The target is a bacterial dephospho-CoA kinase, the enzyme that completes the synthesis of coenzyme A. The site lies along a helix running from Pro89 to Gln104, together with the nearby His125, Leu126 and Asp128 and both ends of the chain, around Met1 and Lys203.

Target sequence: MLNVGLTGGIACGKSTVAGMFVKNGAHLIDFDRLAHEIQEPGKPAWQEVVKIFGKEILSPDGGIDRVKLGNIVFTDKEKLTKLNRIVHPLIYKEWLARQEKISQKDNHAIILADVPLLFEGRMQHLFDLTILVLIAPEEQIRRLMARNHISRGDAEQRLKSQMPIDEKNALADIVIDNKNGISETEKTVKQVWRELLMREKQKQ

The binder is a nanobody, numbered sequentially along its chain rather than by an antibody scheme. It starts as: QVQLQESGGGLVQPGGSLRLSCAASGSISSFLYIGWYRQPPGKQREWVATIFQDGLKIYADSVKGRFAISRDNAKNTVYLQMNDLKPEDTAVYYCNANGRRTNSWGQGTQVTVSS

Modelled complex:
Amino acid sequence: MLNVGLTGGIACGKSTVAGMFVKNGAHLIDFDRLAHEIQEPGKPAWQEVVKIFGKEILSPDGGIDRVKLGNIVFTDKEKLTKLNRIVHPLIYKEWLARQEKISQKDNHAIILADVPLLFEGRMQHLFDLTILVLIAPEEQIRRLMARNHISRGDAEQRLKSQMPIDEKNALADIVIDNKNGISETEKTVKQVWRELLMREKQKQ
Amino acid sequence: QVQLQESGGGLVQPGGSLRLSCAASGSISSFLYIGWYRQPPGKQREWVATIFQDGLKIYADSVKGRFAISRDNAKNTVYLQMNDLKPEDTAVYYCNANGRRTNSWGQGTQVTVSS
Repeated sequence: MLNVGLTGGIACGKSTVAGMFVKNGAHLIDFDRLAHEIQEPGKPAWQEVVKIFGKEILSPDGGIDRVKLGNIVFTDKEKLTKLNRIVHPLIYKEWLARQEKISQKDNHAIILADVPLLFEGRMQHLFDLTILVLIAPEEQIRRLMARNHISRGDAEQRLKSQMPIDEKNALADIVIDNKNGISETEKTVKQVWRELLMREKQKQ
Repeated sequence: QVQLQESGGGLVQPGGSLRLSCAASGSISSFLYIGWYRQPPGKQREWVATIFQDGLKIYADSVKGRFAISRDNAKNTVYLQMNDLKPEDTAVYYCNANGRRTNSWGQGTQVTVSS
């Protein structure tokens, strides 16, 4: 079994690359989805988040209003740290439980964890290796402006809110440059997939 | 290749305590995480507890507050302190160490909680 962390810069096409790996045989665990699931109303993480951040972050249905919570933690690193201390252990618990279930059915499984902000959260040591999906910063800006209907200045600020791409590139074990369209990216993913199979075999 | 050997299992009464040990044949400081798993009679193996390289510890809900995972890097050993044992804790307990080049399992140690 091989544990792979997948991440990407904003607007880099990480979900497309994840889909290509799944098509080749990877088992996907979506950390963002896990984070939402563990924070559903009444669950332990929901209770702790409400205790720390107050009921004003709730929607009328009792769910956490992700926009309100996001606005609070985006501007306050100490509150972001408190939120992560609640959420990360529960994500890891679910991740380990799912790994065990997968490995019982496929002991040579390649498990791809889709982790937003993997390097910013310093989560790289959880994985056997990490894959970074990137594109040129100018293309990130262009895609953000088009997708989110925002100014170039706003798109640039969003990129600056994340770890610089050069720093991520130095930390990643494998880099997939998604600059040349889907066909070229599929070829690269197939080559990386063969490397993953070899590393899983060596780990055994 | 690192080998793992569990010890400390046995028969214990409900409410009793046991300490399991997982001795490694080499350094444990390089593993990304080390965990305990258990296989109850007639059931699939289930995750129990994990200690990460940075010292983070996490537990299954069924054992939280009763079990404590720890490690001693100098002795290359991981421990599972099991307190307030219940009949449902009866299982074969396995140690697993997960590193970049190794995924090692021990042979298992039997824990039986019976009156």

All structures here are computed, as is every verdict on whether binding rises, falls or holds; nothing is measured.

At the outset, the nanobody's Tyr33 hydrogen-bonds to the kinase's Asn3 and Gln99, while its Trp47, Thr50, Phe52, Leu56 and Ile58 cover the helix around Tyr92 and Leu96. Framework residues Arg45 and Asp61 form salt bridges with the target's Glu100 and Lys93, respectively, and CDR3 reaches the target's Asp128, Asp173 and Lys203.

The first design puts tyrosine in place of Asn103 in CDR3 and gives a predicted gain. The asparagine only grazes the kinase's Lys203, whereas the tyrosine lies against both Lys203 and Met1. A broad ring probably suits their long aliphatic side chains better than a short amide does. This design becomes the incumbent, the best so far, on which further substitutions are made.

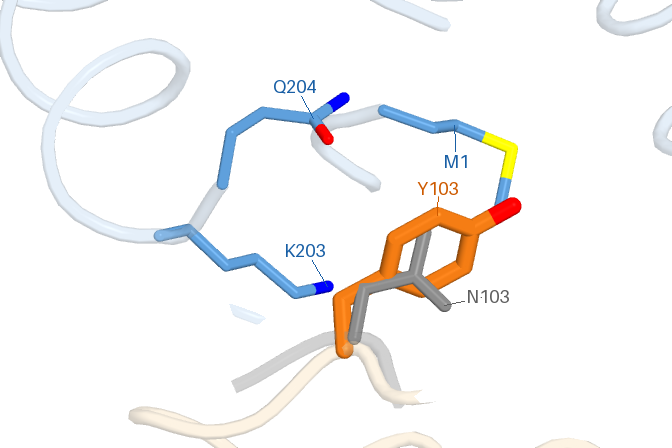
Tyrosine (orange) in place of Asn103 (gray), with the target's Met1, Lys203 and Gln204 in blue. Only one of the repeated predictions is pictured each time, with dashes for its possible hydrogen bonds; the description keeps to bonds found in a majority of the models.

Lysine in place of Thr50 and valine in place of Tyr59, both in CDR2, bring a large predicted loss. The complex can no longer be modelled with confidence, so the new contacts are unknown. Thr50 rests on the target's Leu96, an unwelcoming neighbour for a charge, while Tyr59 only brushes Lys93. The lysine is the more obvious suspect, but it is not tested alone.

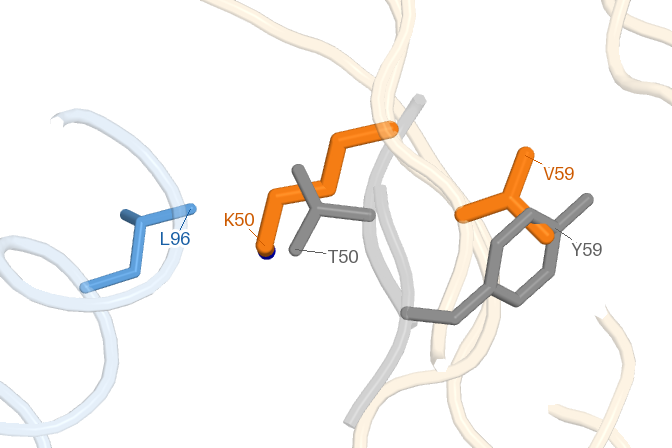
Lysine in place of Thr50 and valine in place of Tyr59, with the target's Leu96.

With histidine in place of Asn98 and tyrosine in place of Arg100, the predicted loss is again large, and no dependable binding arrangement emerges. In the incumbent, Asn98 hydrogen-bonds to the kinase's Lys203, and Arg100 bonds to the backbone of Asp128 and pairs with Asp173. Two rings may fit poorly in this part of CDR3, though either could be responsible.

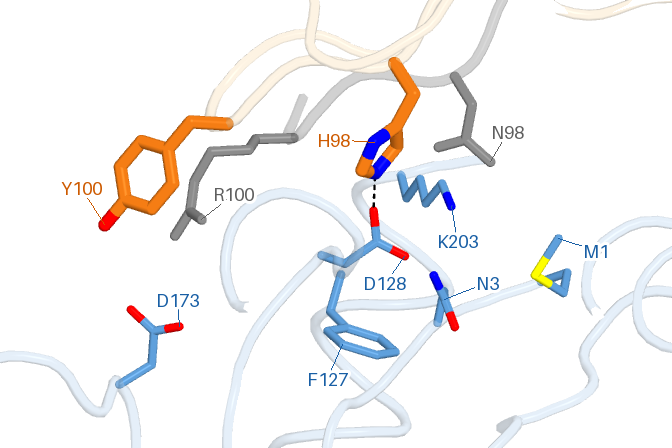
Histidine in place of Asn98 and tyrosine in place of Arg100, near the target's Asp128, Asp173 and Lys203.

The next design combines aspartate in place of Tyr59 with tyrosine in place of Arg100, for a large predicted loss. Its placement is uncertain too. Tyrosine cannot reproduce the salt bridge to the target's Asp173, and aspartate removes a ring that makes little contact but may support CDR2. Both positions have changed only in pairs, so their effects remain entangled.

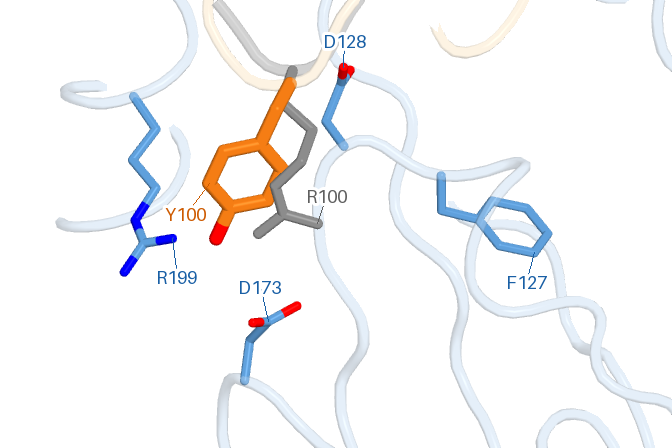
Tyrosine in place of Arg100, with the target's Phe127, Asp128, Asp173 and Arg199.

Threonine in place of both Tyr33 in CDR1 and Leu56 in CDR2 produces a large predicted loss. Tyr33 lies on the kinase's Trp95 and Leu96 while hydrogen-bonding to Asn3 and Gln99, and Leu56 leans on Tyr92. The model cannot place this variant reliably, but threonine is presumably too short to take over either job.

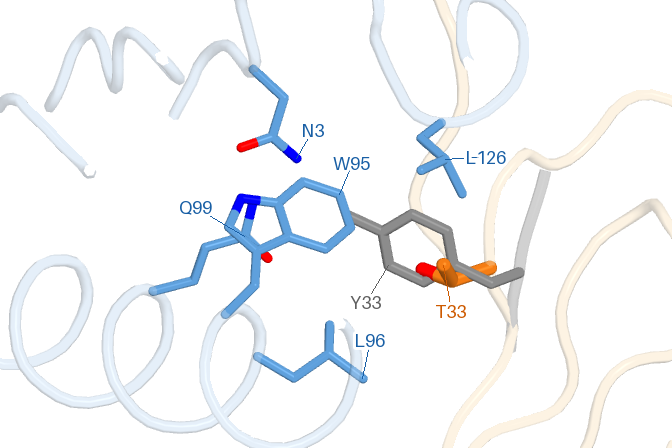
Threonine in place of Tyr33, among the target's Asn3, Trp95, Leu96, Gln99 and Leu126.

Leucine in place of Tyr33, together with methionine in place of Asn98, also means a large predicted loss. These nonpolar side chains offer little to replace the hydrogen bonds to the target's Asn3, Gln99 and Lys203, and no convincing complex forms. Hydrophobic bulk alone seems insufficient at one or both positions.

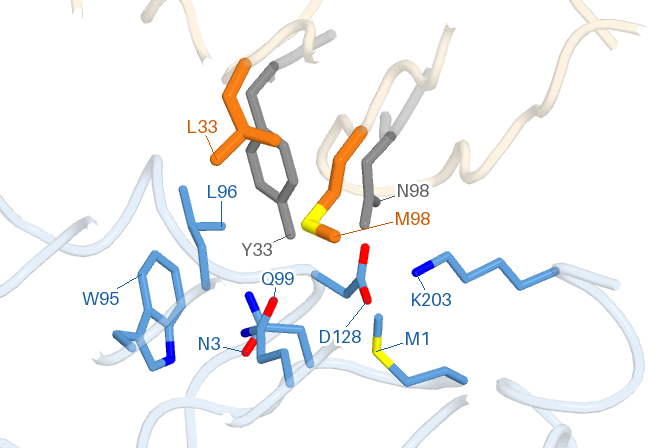
Leucine in place of Tyr33 and methionine in place of Asn98, near the target's Asn3, Gln99 and Lys203.

Glycine in place of Phe52 is enough by itself for a large predicted loss, leaving the nanobody's position unresolved. This CDR2 ring sits against the kinase's Tyr92, Leu96 and Leu126. Removing it likely uncovers that hydrophobic patch, and glycine may loosen the loop as well.

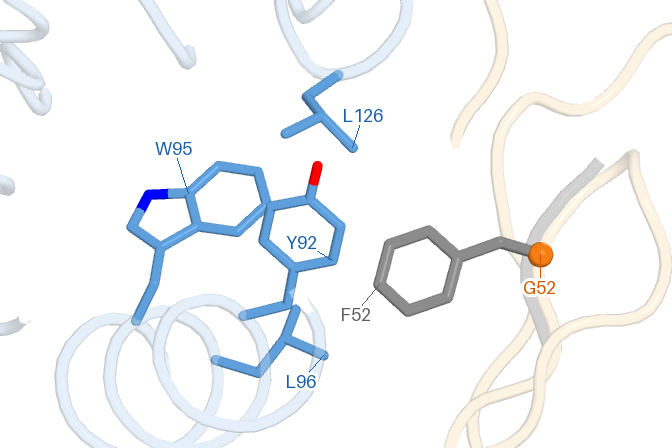
Glycine in place of Phe52, overlaid on the incumbent's pose, with the target's Tyr92, Trp95, Leu96 and Leu126.

A large predicted loss follows from alanine in place of Leu56 and leucine in place of Tyr103. The first shortens the side chain touching the target's Tyr92, and the second removes the ring from Met1 and Lys203. Thinner packing at both ends of the interface is a plausible cause, but there is no trustworthy structure to confirm it.

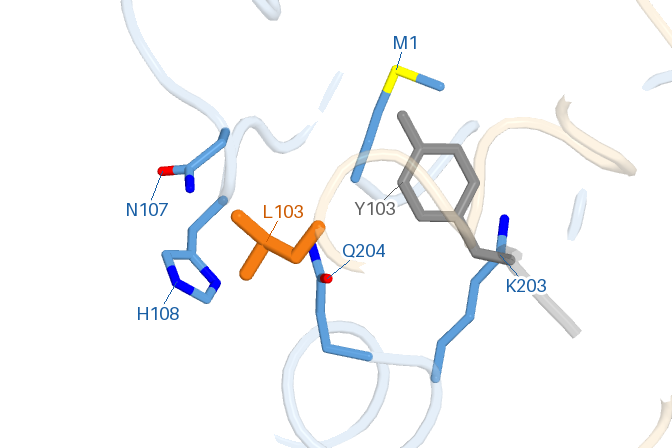
Leucine in place of Tyr103, overlaid on the incumbent's pose, near the target's Met1, Lys203 and Gln204.

For lysine in place of Leu32 in CDR1 and leucine in place of Ile58 in CDR2, the result is a large predicted loss, with no settled docking. Leu32 only skims the kinase's His125, Leu126 and Phe127, while Ile58 fits against Pro89, Tyr92, Lys93 and Leu96. Either a long, charged side chain beside that largely nonpolar stretch or altered branching against the helix could be the trouble.

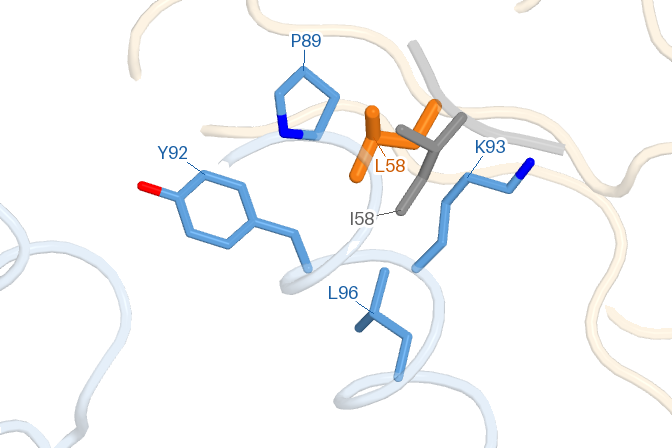
Leucine in place of Ile58, with the target's Pro89, Tyr92, Lys93 and Leu96.

Threonine in place of Leu32 and proline in place of Arg100 yield a large predicted gain. The threonine settles onto the target's Leu126, while the proline gives up arginine's hydrogen bond and salt bridge and only lightly meets Asp128 and Lys203. Elsewhere, the nanobody's Arg45 now packs against Glu100 and its Tyr103 against Gln204, although Ile58 leaves Leu96.

The bridge to Asp173 is evidently dispensable in this setting. A compact residue at 32 and a stiffer CDR3 may let the nanobody seat better, but the credit belongs to the pair, and both join Tyr103 in the new incumbent.

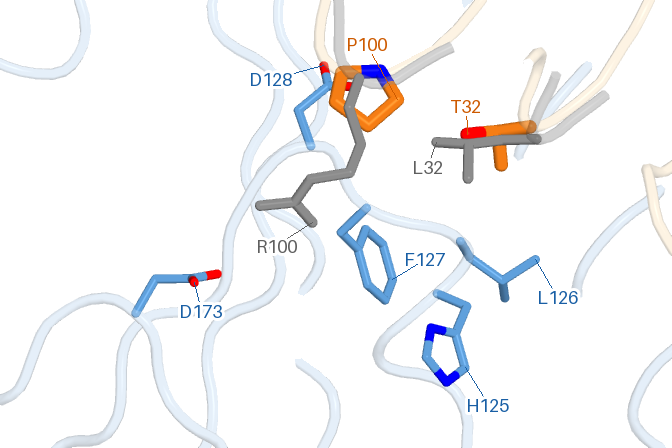
Threonine in place of Leu32 and proline in place of Arg100, near the target's Leu126, Asp128 and Asp173.

Lysine in place of Gly99 with phenylalanine in place of Tyr103 incurs a large predicted loss, and the modelled complex becomes unreliable. Gly99 hydrogen-bonds through its backbone to the kinase's Lys203, so a lysine here could distort the loop or bring like charges together. Phenylalanine keeps the ring but drops the hydroxyl, whose worth this pair cannot establish.

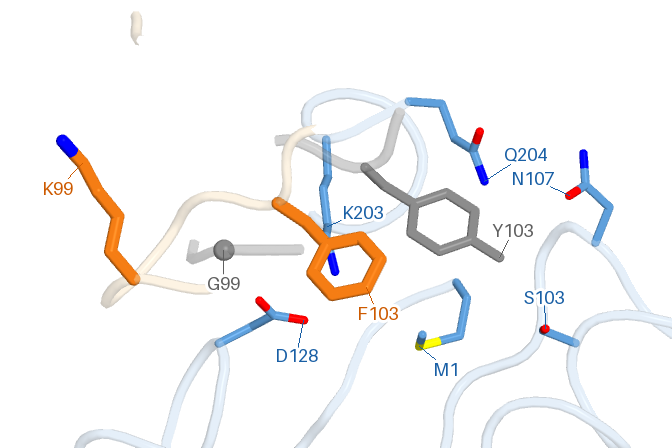
Lysine in place of Gly99 and phenylalanine in place of Tyr103, near the target's Met1, Asp128, Lys203 and Gln204.

Another design has leucine in place of Thr32 and isoleucine in place of Tyr103, and its predicted loss is large. No credible placement is found. It undoes the threonine that meets the target's Leu126 and takes the ring away from Met1, Lys203 and Gln204. Leucine is tolerated at 32 in earlier designs, which casts some suspicion on the isoleucine, though those designs lack Pro100.

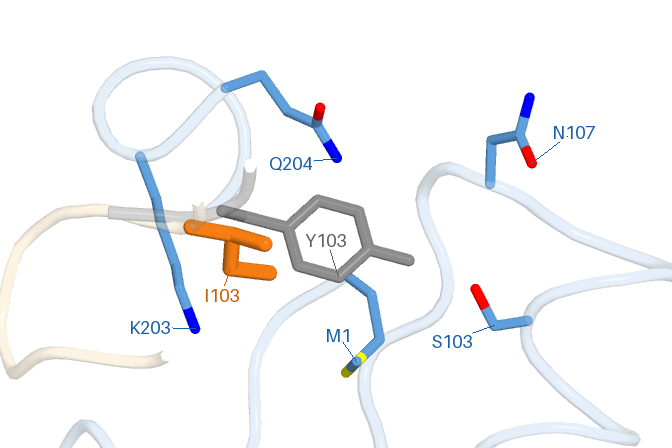
Isoleucine in place of Tyr103, near the target's Met1, Lys203 and Gln204.

Tryptophan in place of Tyr103 gives a predicted loss. The larger ring still touches the kinase's Met1 and Gln204 and reaches Ser103 and Asn107, but it no longer lies on Lys203. Those new neighbours apparently do not compensate, suggesting that the fit of the ring matters more than its area.

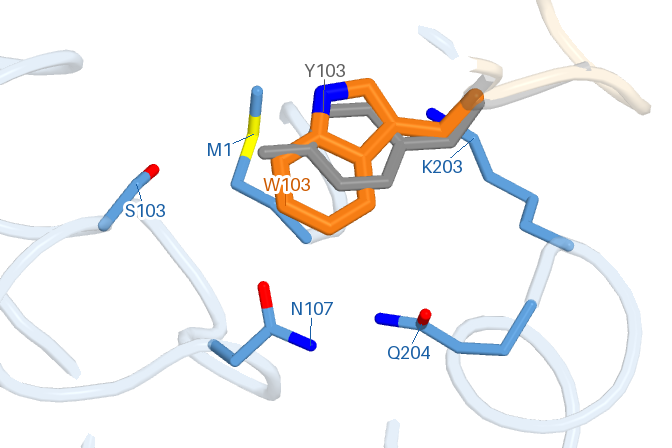
Tryptophan in place of Tyr103, with the target's Met1, Ser103, Asn107, Lys203 and Gln204.

Leucine in place of Lys57 and valine in place of Ile58 bring a predicted gain. Neither side chain at 57 makes lasting contact with the kinase, and the valine keeps Pro89 while letting go of Tyr92 and Lys93. The contacts do not explain the improvement. Both CDR2 substitutions are carried into the new incumbent.

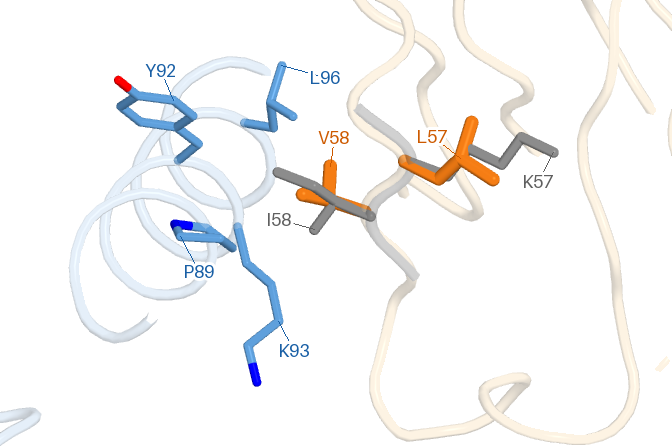
Leucine in place of Lys57 and valine in place of Ile58, with the target's Pro89, Tyr92, Lys93 and Leu96.

Lysine in place of Thr32 and glycine in place of Pro100 lead to a large predicted loss. The lysine trades the target's Leu126 for His125 and Phe127, hydrogen-bonding to the latter's backbone, while the glycine makes no steady contact. The nanobody also loses the bond from Gly99 to Lys203 and the packing of Tyr103 on Gln204. A more flexible CDR3 could account for this, as could a shift forced by the lysine.

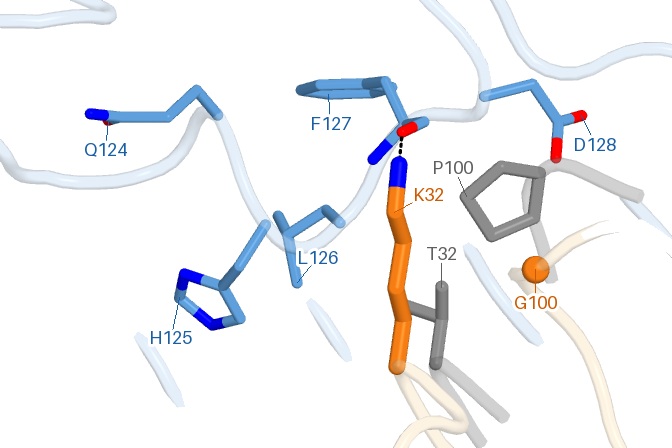
Lysine in place of Thr32 and glycine in place of Pro100, near the target's His125, Leu126, Phe127 and Asp128.

The best design overall therefore carries Thr32, Leu57, Val58, Pro100 and Tyr103, with a confidently modelled interface and a large predicted gain over the start. Its sequence is: QVQLQESGGGLVQPGGSLRLSCAASGSISSFTYIGWYRQPPGKQREWVATIFQDGLLVYADSVKGRFAISRDNAKNTVYLQMNDLKPEDTAVYYCNANGPRTYSWGQGTQVTVSS

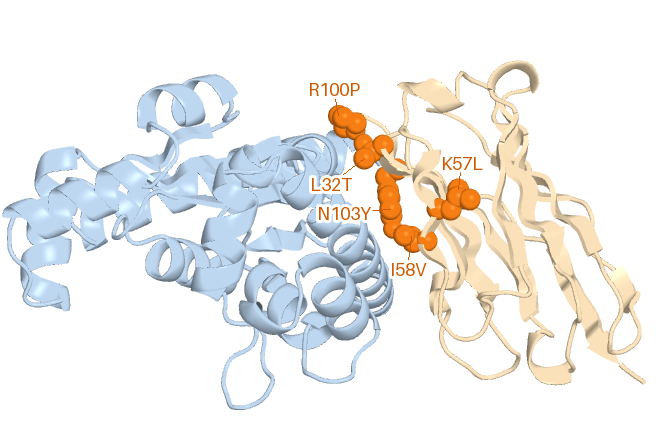
The final complex, with the target in pale blue, the nanobody in pale orange and the side chains that differ from the start as orange spheres.

Against this kinase, the predictions favor hydrophobic cover for the target's Tyr92, Leu96 and Leu126, with the nanobody's Phe52 the best-supported anchor and Trp47, Thr50 and Leu56 around it. They keep a ring with a hydroxyl at 33 to reach Asn3 and Gln99, and complementary framework charges at 45 and 61, although those charges are never varied. At the target's termini they favor tyrosine at 103, with Asn98 and Gly99 bonding to Lys203. Compact Thr32 with rigid Pro100, and Leu57 with Val58, are favored as pairs.

The clearest things to avoid are stripping the ring from 52 and enlarging 103 to tryptophan. On the weaker evidence of paired substitutions, the predictions also disfavor lysine at 32, 50 or 99, aliphatic residues at 33 or 103, shorter side chains at 56, replacement of Tyr59 or Asn98, and tyrosine or glycine at 100.